Engineer: The target is Ribonuclease R from Gammaproteobacteria, possibly just one domain of it.

Target sequence: MSKDPFQEREAEKYENPIPSREFILAHLEKREKPASREELAAEMNIQGDEQLEALRRRLRAMERDGQLVFTRRQCYVLPERLDLLAR

Starting binder: ENEDEDEDVNENEISYRTIIRIIEFFLLRNVPSRRARRIILRQARRRLGSPRRYSRRVIRFILRFVYRRIRRYVRGRRRAAIEARLERILEVLV

Analyst: All structures and binding effects here are computed estimates, untested by experiment.

Engineer: Would mutating the binder's Phe26 to Tyr and Arg88 to Asp improve on the starting design?

Analyst: No, the prediction is a lateral change. Phe26, in helix 1, only grazes target Asp83, and tyrosine finds no lasting contact. In helix 4, Asp88 rests against target Ala86 as arginine does, despite the reversed charge.

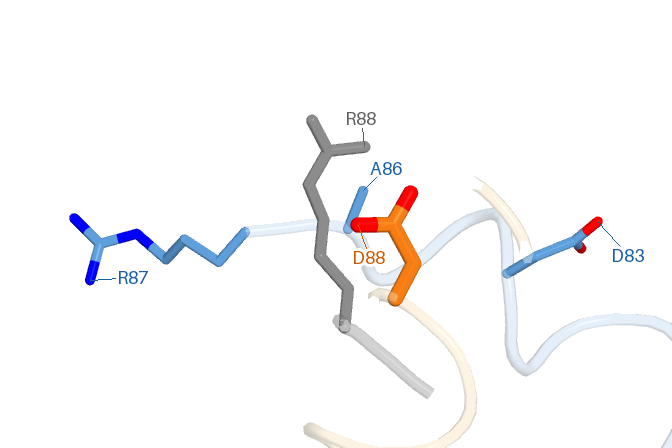
Arg88 to Asp near target Asp83, Ala86 and Arg87, with the old side chain gray, the new orange and target residues blue. Dashes in these pictures mark polar contacts in a single prediction; a bond that most other predictions lack is treated as absent in the text.

Engineer: Would Ser15 to Gln with Val92 to Leu make the binder better?

Analyst: Probably not; it looks far worse, with no reliable placement on the target. The incumbent's loop residue Ser15 hydrogen-bonds to the backbone of target Glu63 and Arg64, while Val92, in helix 4, touches target Thr71 and Leu85. Either larger replacement might crowd its site.

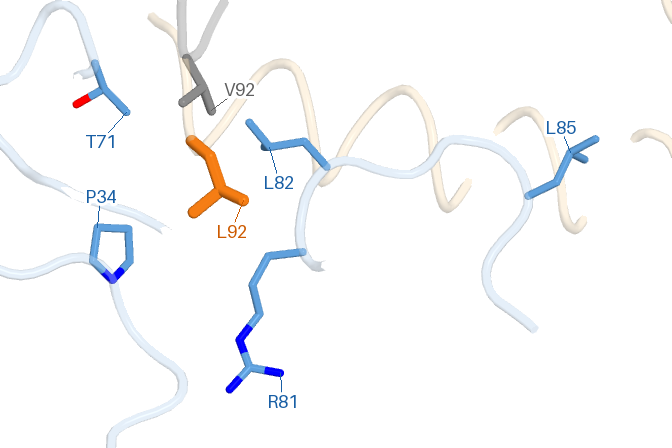
Val92 to Leu near target Thr71, Leu82 and Leu85.

Engineer: Should Arg29 to Gly with Arg88 to Gln bind worse than the incumbent?

Analyst: Yes, it is predicted to be worse. Gln88 keeps its contact with target Ala86, but Gly29 gives up arginine's hydrogen bond to target Glu80's backbone. That loss, or glycine loosening helix 1, may be responsible.

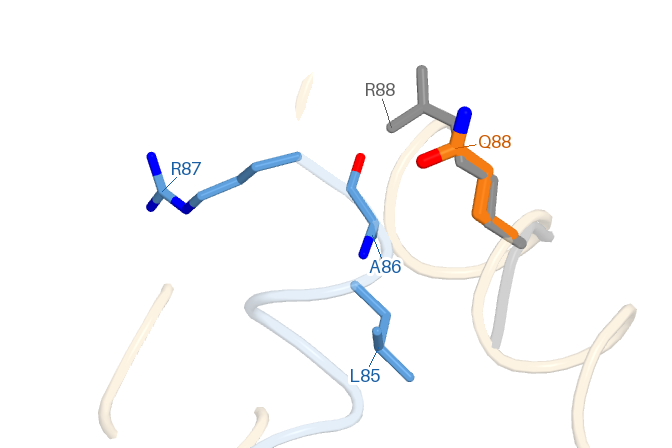
Arg88 to Gln near target Leu85, Ala86 and Arg87.

Engineer: With Arg21 to Tyr and Leu93 to Phe, does the binder hold on any differently?

Analyst: Yes, its predicted hold is far weaker, and no dependable pose emerges. Arg21, in helix 1, lies against target Gly66 and Pro79; Leu93, in helix 4, meets target Leu82. A rigid ring may fit poorly at either position.

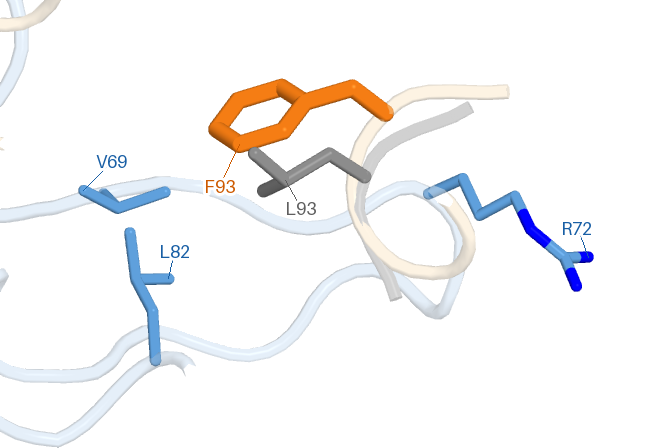
Leu93 to Phe near target Val69, Arg72 and Leu82.

Engineer: Thinking about Glu1 to Asn and Glu11 to Ile. Worth it?

Analyst: Not for binding; no change is expected. Both sit in the binder's opening loop. Asn1 loses a salt bridge to target Lys13, while Ile11 keeps target Phe70 and adds contact with target Arg60. The effects may cancel, or both may be small.

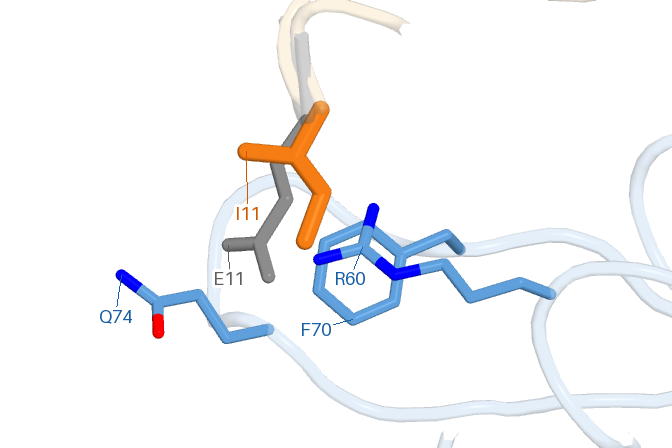
Glu11 to Ile near target Arg60, Phe70 and Gln74.

Engineer: Is Glu11 to Asp with Thr18 to Ala harmful or helpful?

Analyst: Helpful, by prediction, so this becomes the incumbent. Asp11 stays against target Phe70 and gains a salt bridge to target Arg60. Ala18, in helix 1, loses threonine's hydrogen bonds to target Glu63, yet binder Ser15 now nestles against that residue. A smaller side chain may allow a closer fit, but neither mutation can take sole credit.

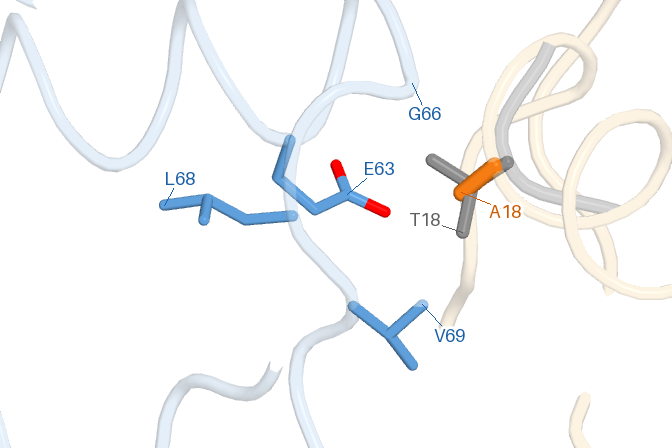
Thr18 to Ala near target Glu63, Gly66, Leu68 and Val69.

Engineer: Would swapping in Ile14 to Leu and Arg29 to Lys improve our hit?

Analyst: No, it is modelled as a sideways move. Leu14, in the loop, picks up target Val69. Lys29 preserves arginine's salt bridge to target Asp83 and hydrogen-bonds to target Glu80's backbone, so either positive residue seems to serve.

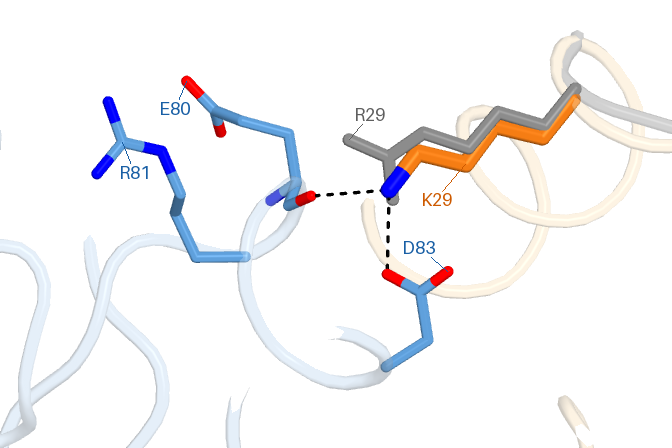
Arg29 to Lys near target Glu80, Arg81 and Asp83.

Engineer: Would Asn10 to Asp with Arg56 to Leu make it better?

Analyst: Probably not; it looks worse. Loop position 10 has no lasting target contact either way. Binder Arg56, in helix 3, hydrogen-bonds to target Phe70's backbone, whereas leucine drops out of the interface. Losing a long, positive side chain there may be the cost.

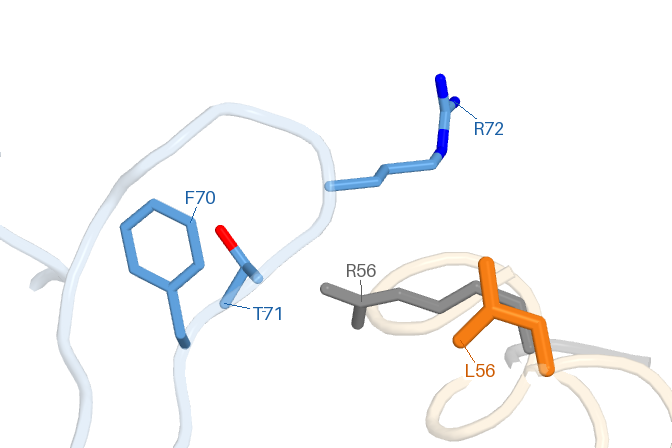
Binder Arg56 to Leu near target Phe70, Thr71 and Arg72.

Engineer: Should Ile14 to Tyr with Leu93 to Trp bind worse than the incumbent?

Analyst: Yes, far worse in the prediction. Tyr14 loses isoleucine's faint contacts. Trp93 reaches target Val69 as well as Leu82, but the binder shifts and its Ser15 loses its bonds to target Glu63. The bulky ring may be levering the interface out of position.

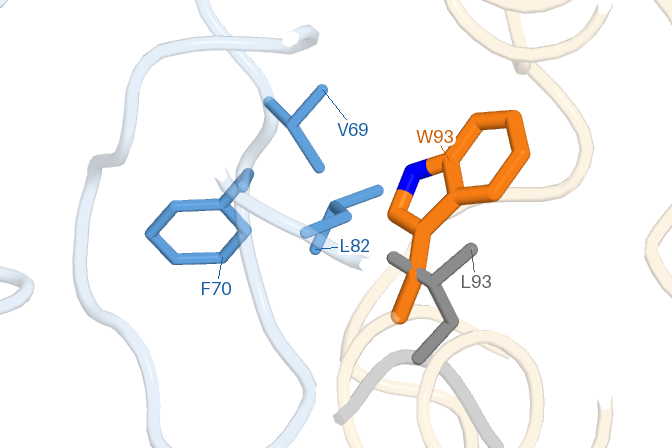
Leu93 to Trp near target Val69, Phe70 and Leu82.

Engineer: Do Phe25 to Asn and Ile89 to Lys change its hold?

Analyst: Yes, it is predicted to loosen. Asn25, in helix 1, keeps target Glu80 but loses Pro79. Lys89, in helix 4, trades packing against target Leu82 for a salt bridge to target Asp83. That charge pair apparently cannot replace the lost hydrophobic contacts.

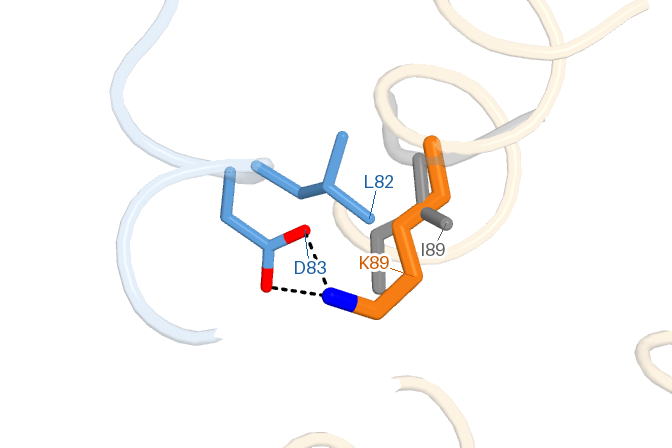
Ile89 to Lys near target Leu82 and Asp83.

Engineer: What about Asp6 to Gln and Leu93 to Arg? Worth it?

Analyst: Probably not; predicted binding falls sharply, leaving no trustworthy pose. The incumbent's loop residue Asp6 forms a salt bridge with target Arg56. Glutamine removes that charge, while Arg93 brings a charge to the contact with hydrophobic target Leu82. Either could hurt.

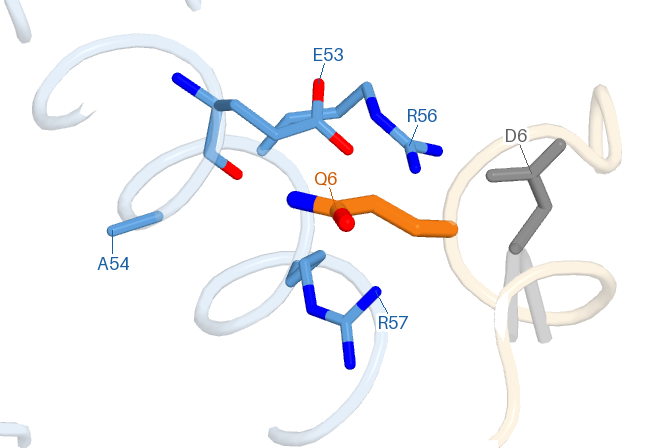
Asp6 to Gln near target Arg56 and Arg57, with the variant laid onto the earlier design's pose.

Engineer: Is Arg17 to Leu with Val92 to Lys harmful or helpful?

Analyst: Neither; it is computed as roughly neutral. Leu17, in helix 1, still touches target Asp65 but loses the salt bridge. Lys92 gives up target Thr71 and Leu85, hydrogen-bonds to the backbone of target Leu82 and Leu84, and retains its backbone bond to target Arg72. Gains may offset losses.

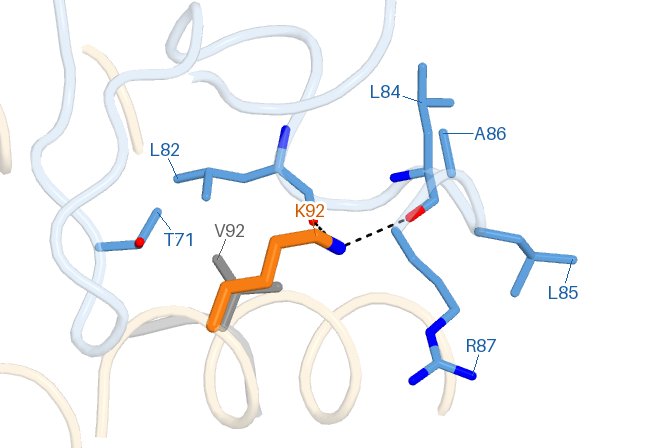
Val92 to Lys near target Thr71, Leu82, Leu84 and Leu85.

Engineer: Would Asp11 to Glu with Phe25 to Trp improve our hit?

Analyst: No, the predictions are about level. Glu11 exchanges target Arg60 and Phe70 for a hydrogen bond to target Gln74. Trp25 covers target Pro79 and Glu80 as phenylalanine does, suggesting either ring suits that surface.

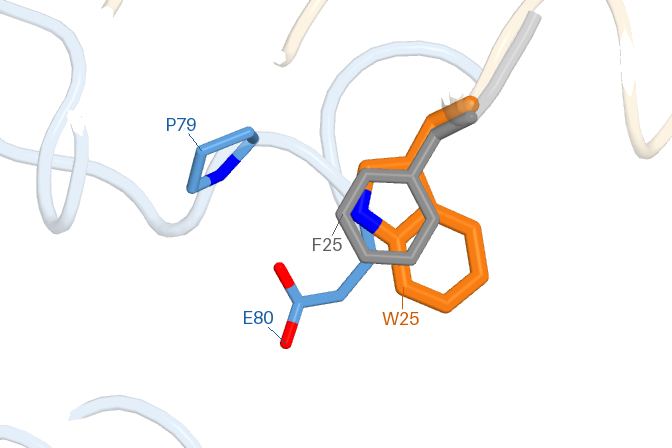
Phe25 to Trp near target Pro79 and Glu80.

Engineer: Would Val9 to Glu with Leu93 to His make it better?

Analyst: Probably not; it looks far worse. Glu9, in the loop, loses valine's contact with target Arg60. His93 still touches target Leu82, but takes over the backbone bond to target Arg72 from binder Val92. The polar ring may unsettle the end of helix 4.

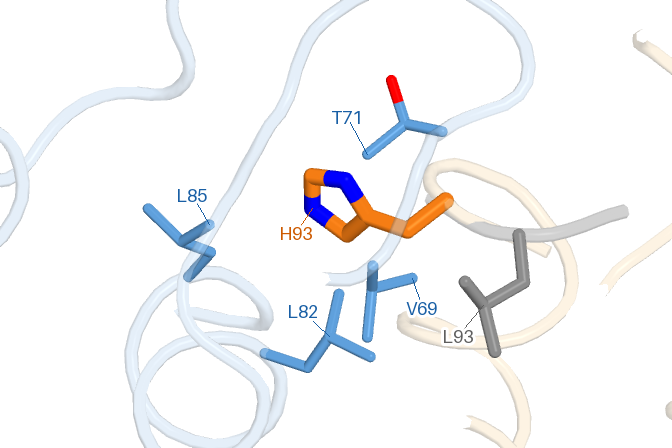
Leu93 to His near target Val69, Thr71, Leu82 and Leu85.

Engineer: Should Glu7 to Lys with Arg56 to Lys bind worse?

Analyst: No, it is expected to bind about the same. Loop position 7 hardly engages the target either way. Lys56 loses the hydrogen bond to target Phe70, so that bond looks dispensable. Unlike leucine, lysine stays positive, which may matter more.

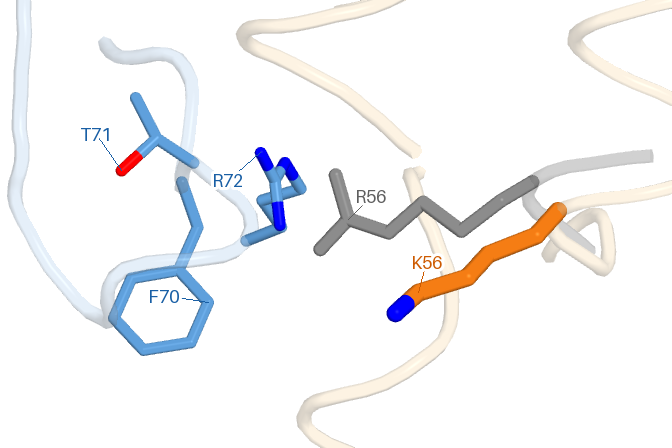
Binder Arg56 to Lys near target Phe70, Thr71 and Arg72.

Engineer: With Arg29 to Lys and Val92 to Ala, does it hold on differently?

Analyst: Yes, it is predicted to hold better and becomes the incumbent. Lys29 keeps the salt bridge to target Asp83 and adds the bond to target Glu80. Ala92 sheds valine's packing but retains the backbone bond to target Arg72. Lys29 appeared earlier in a neutral pair, which hints at alanine's contribution, though the contacts don't explain why.

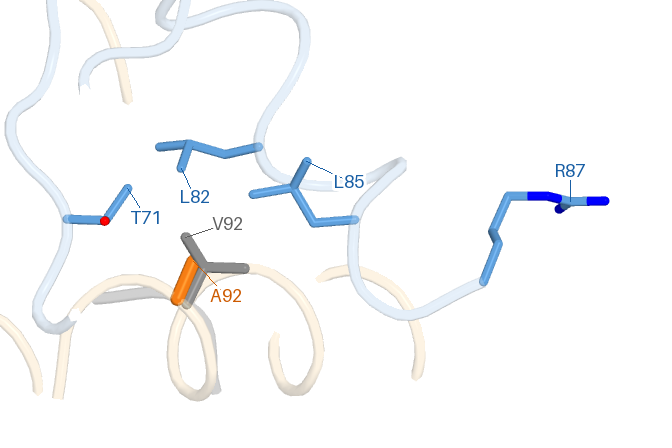
Val92 to Ala near target Thr71, Leu82 and Leu85.

Engineer: Thinking about Ser15 to Gln with Arg88 to Gln. Worth it?

Analyst: Probably not; a large fall in binding is predicted. Gln15 loses serine's bonds to target Glu63 and Arg64, Gln88 loses target Asp83, and the binder shifts. Both variants carrying Gln15 fare very poorly, suggesting that this site needs serine's compact shape.

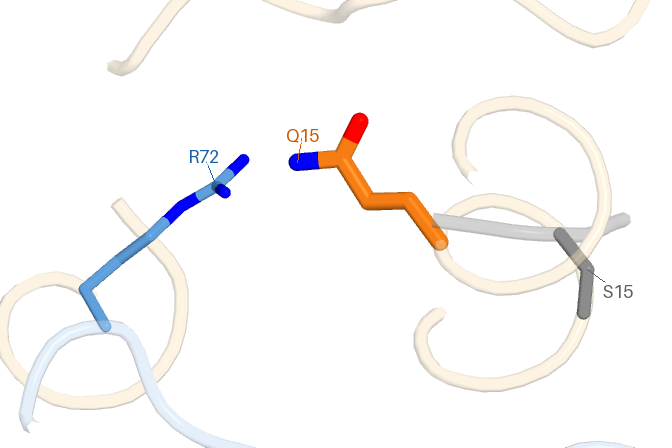
Ser15 to Gln with target Arg72 drawn and the old binder laid onto the new pose.

Engineer: Is Asp4 to Glu with Asp6 to Glu harmful or helpful?

Analyst: Neither; the prediction is roughly neutral. These loop residues keep their charge and at most brush the target's Arg56, Arg57 and Arg60, so extra length seems to offer little.

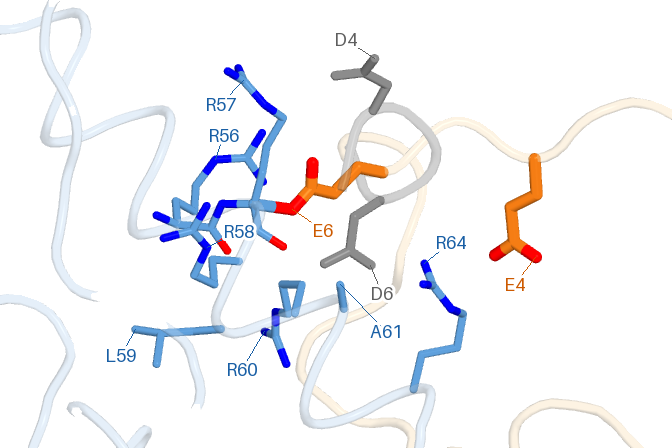
Asp4 to Glu and Asp6 to Glu near target Arg56, Arg57 and Arg60.

Engineer: Which design comes out best overall?

Analyst: The one carrying Glu11 to Asp, Thr18 to Ala, Arg29 to Lys and Val92 to Ala, which is predicted to bind better than the start.

Final binder: ENEDEDEDVNDNEISYRAIIRIIEFFLLKNVPSRRARRIILRQARRRLGSPRRYSRRVIRFILRFVYRRIRRYVRGRRRAAIEARLERILEALV

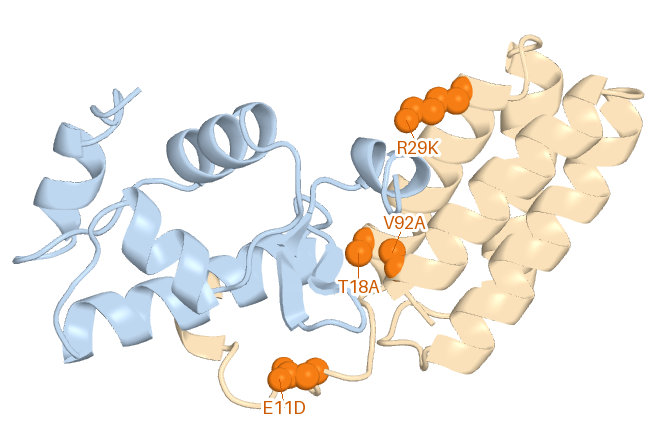
The whole final complex, with the target pale blue, the binder pale orange and side chains that differ from the start as orange spheres.

Engineer: What does this target want from a binder?

Analyst: The predictions favor compact Ser15 bonding to the backbone of target Glu63 and Arg64, and aliphatic Ile22, Ile89 and Leu93 gathered around target Leu82. They also favor an aromatic ring at binder position 25 against target Pro79, a positive residue at 29 beside target Asp83, and probably another at 56.

Small alanines suit binder positions 18 and 92, where the backbone bond to target Arg72 persists without valine's bulk. The acidic opening loop tolerates several substitutions.

Since the mutations come in pairs, individual blame is an inference, but the predictions argue against glutamine at 15, rings or arginine at 93, and trading hydrophobic packing at 25 and 89 for polar side chains.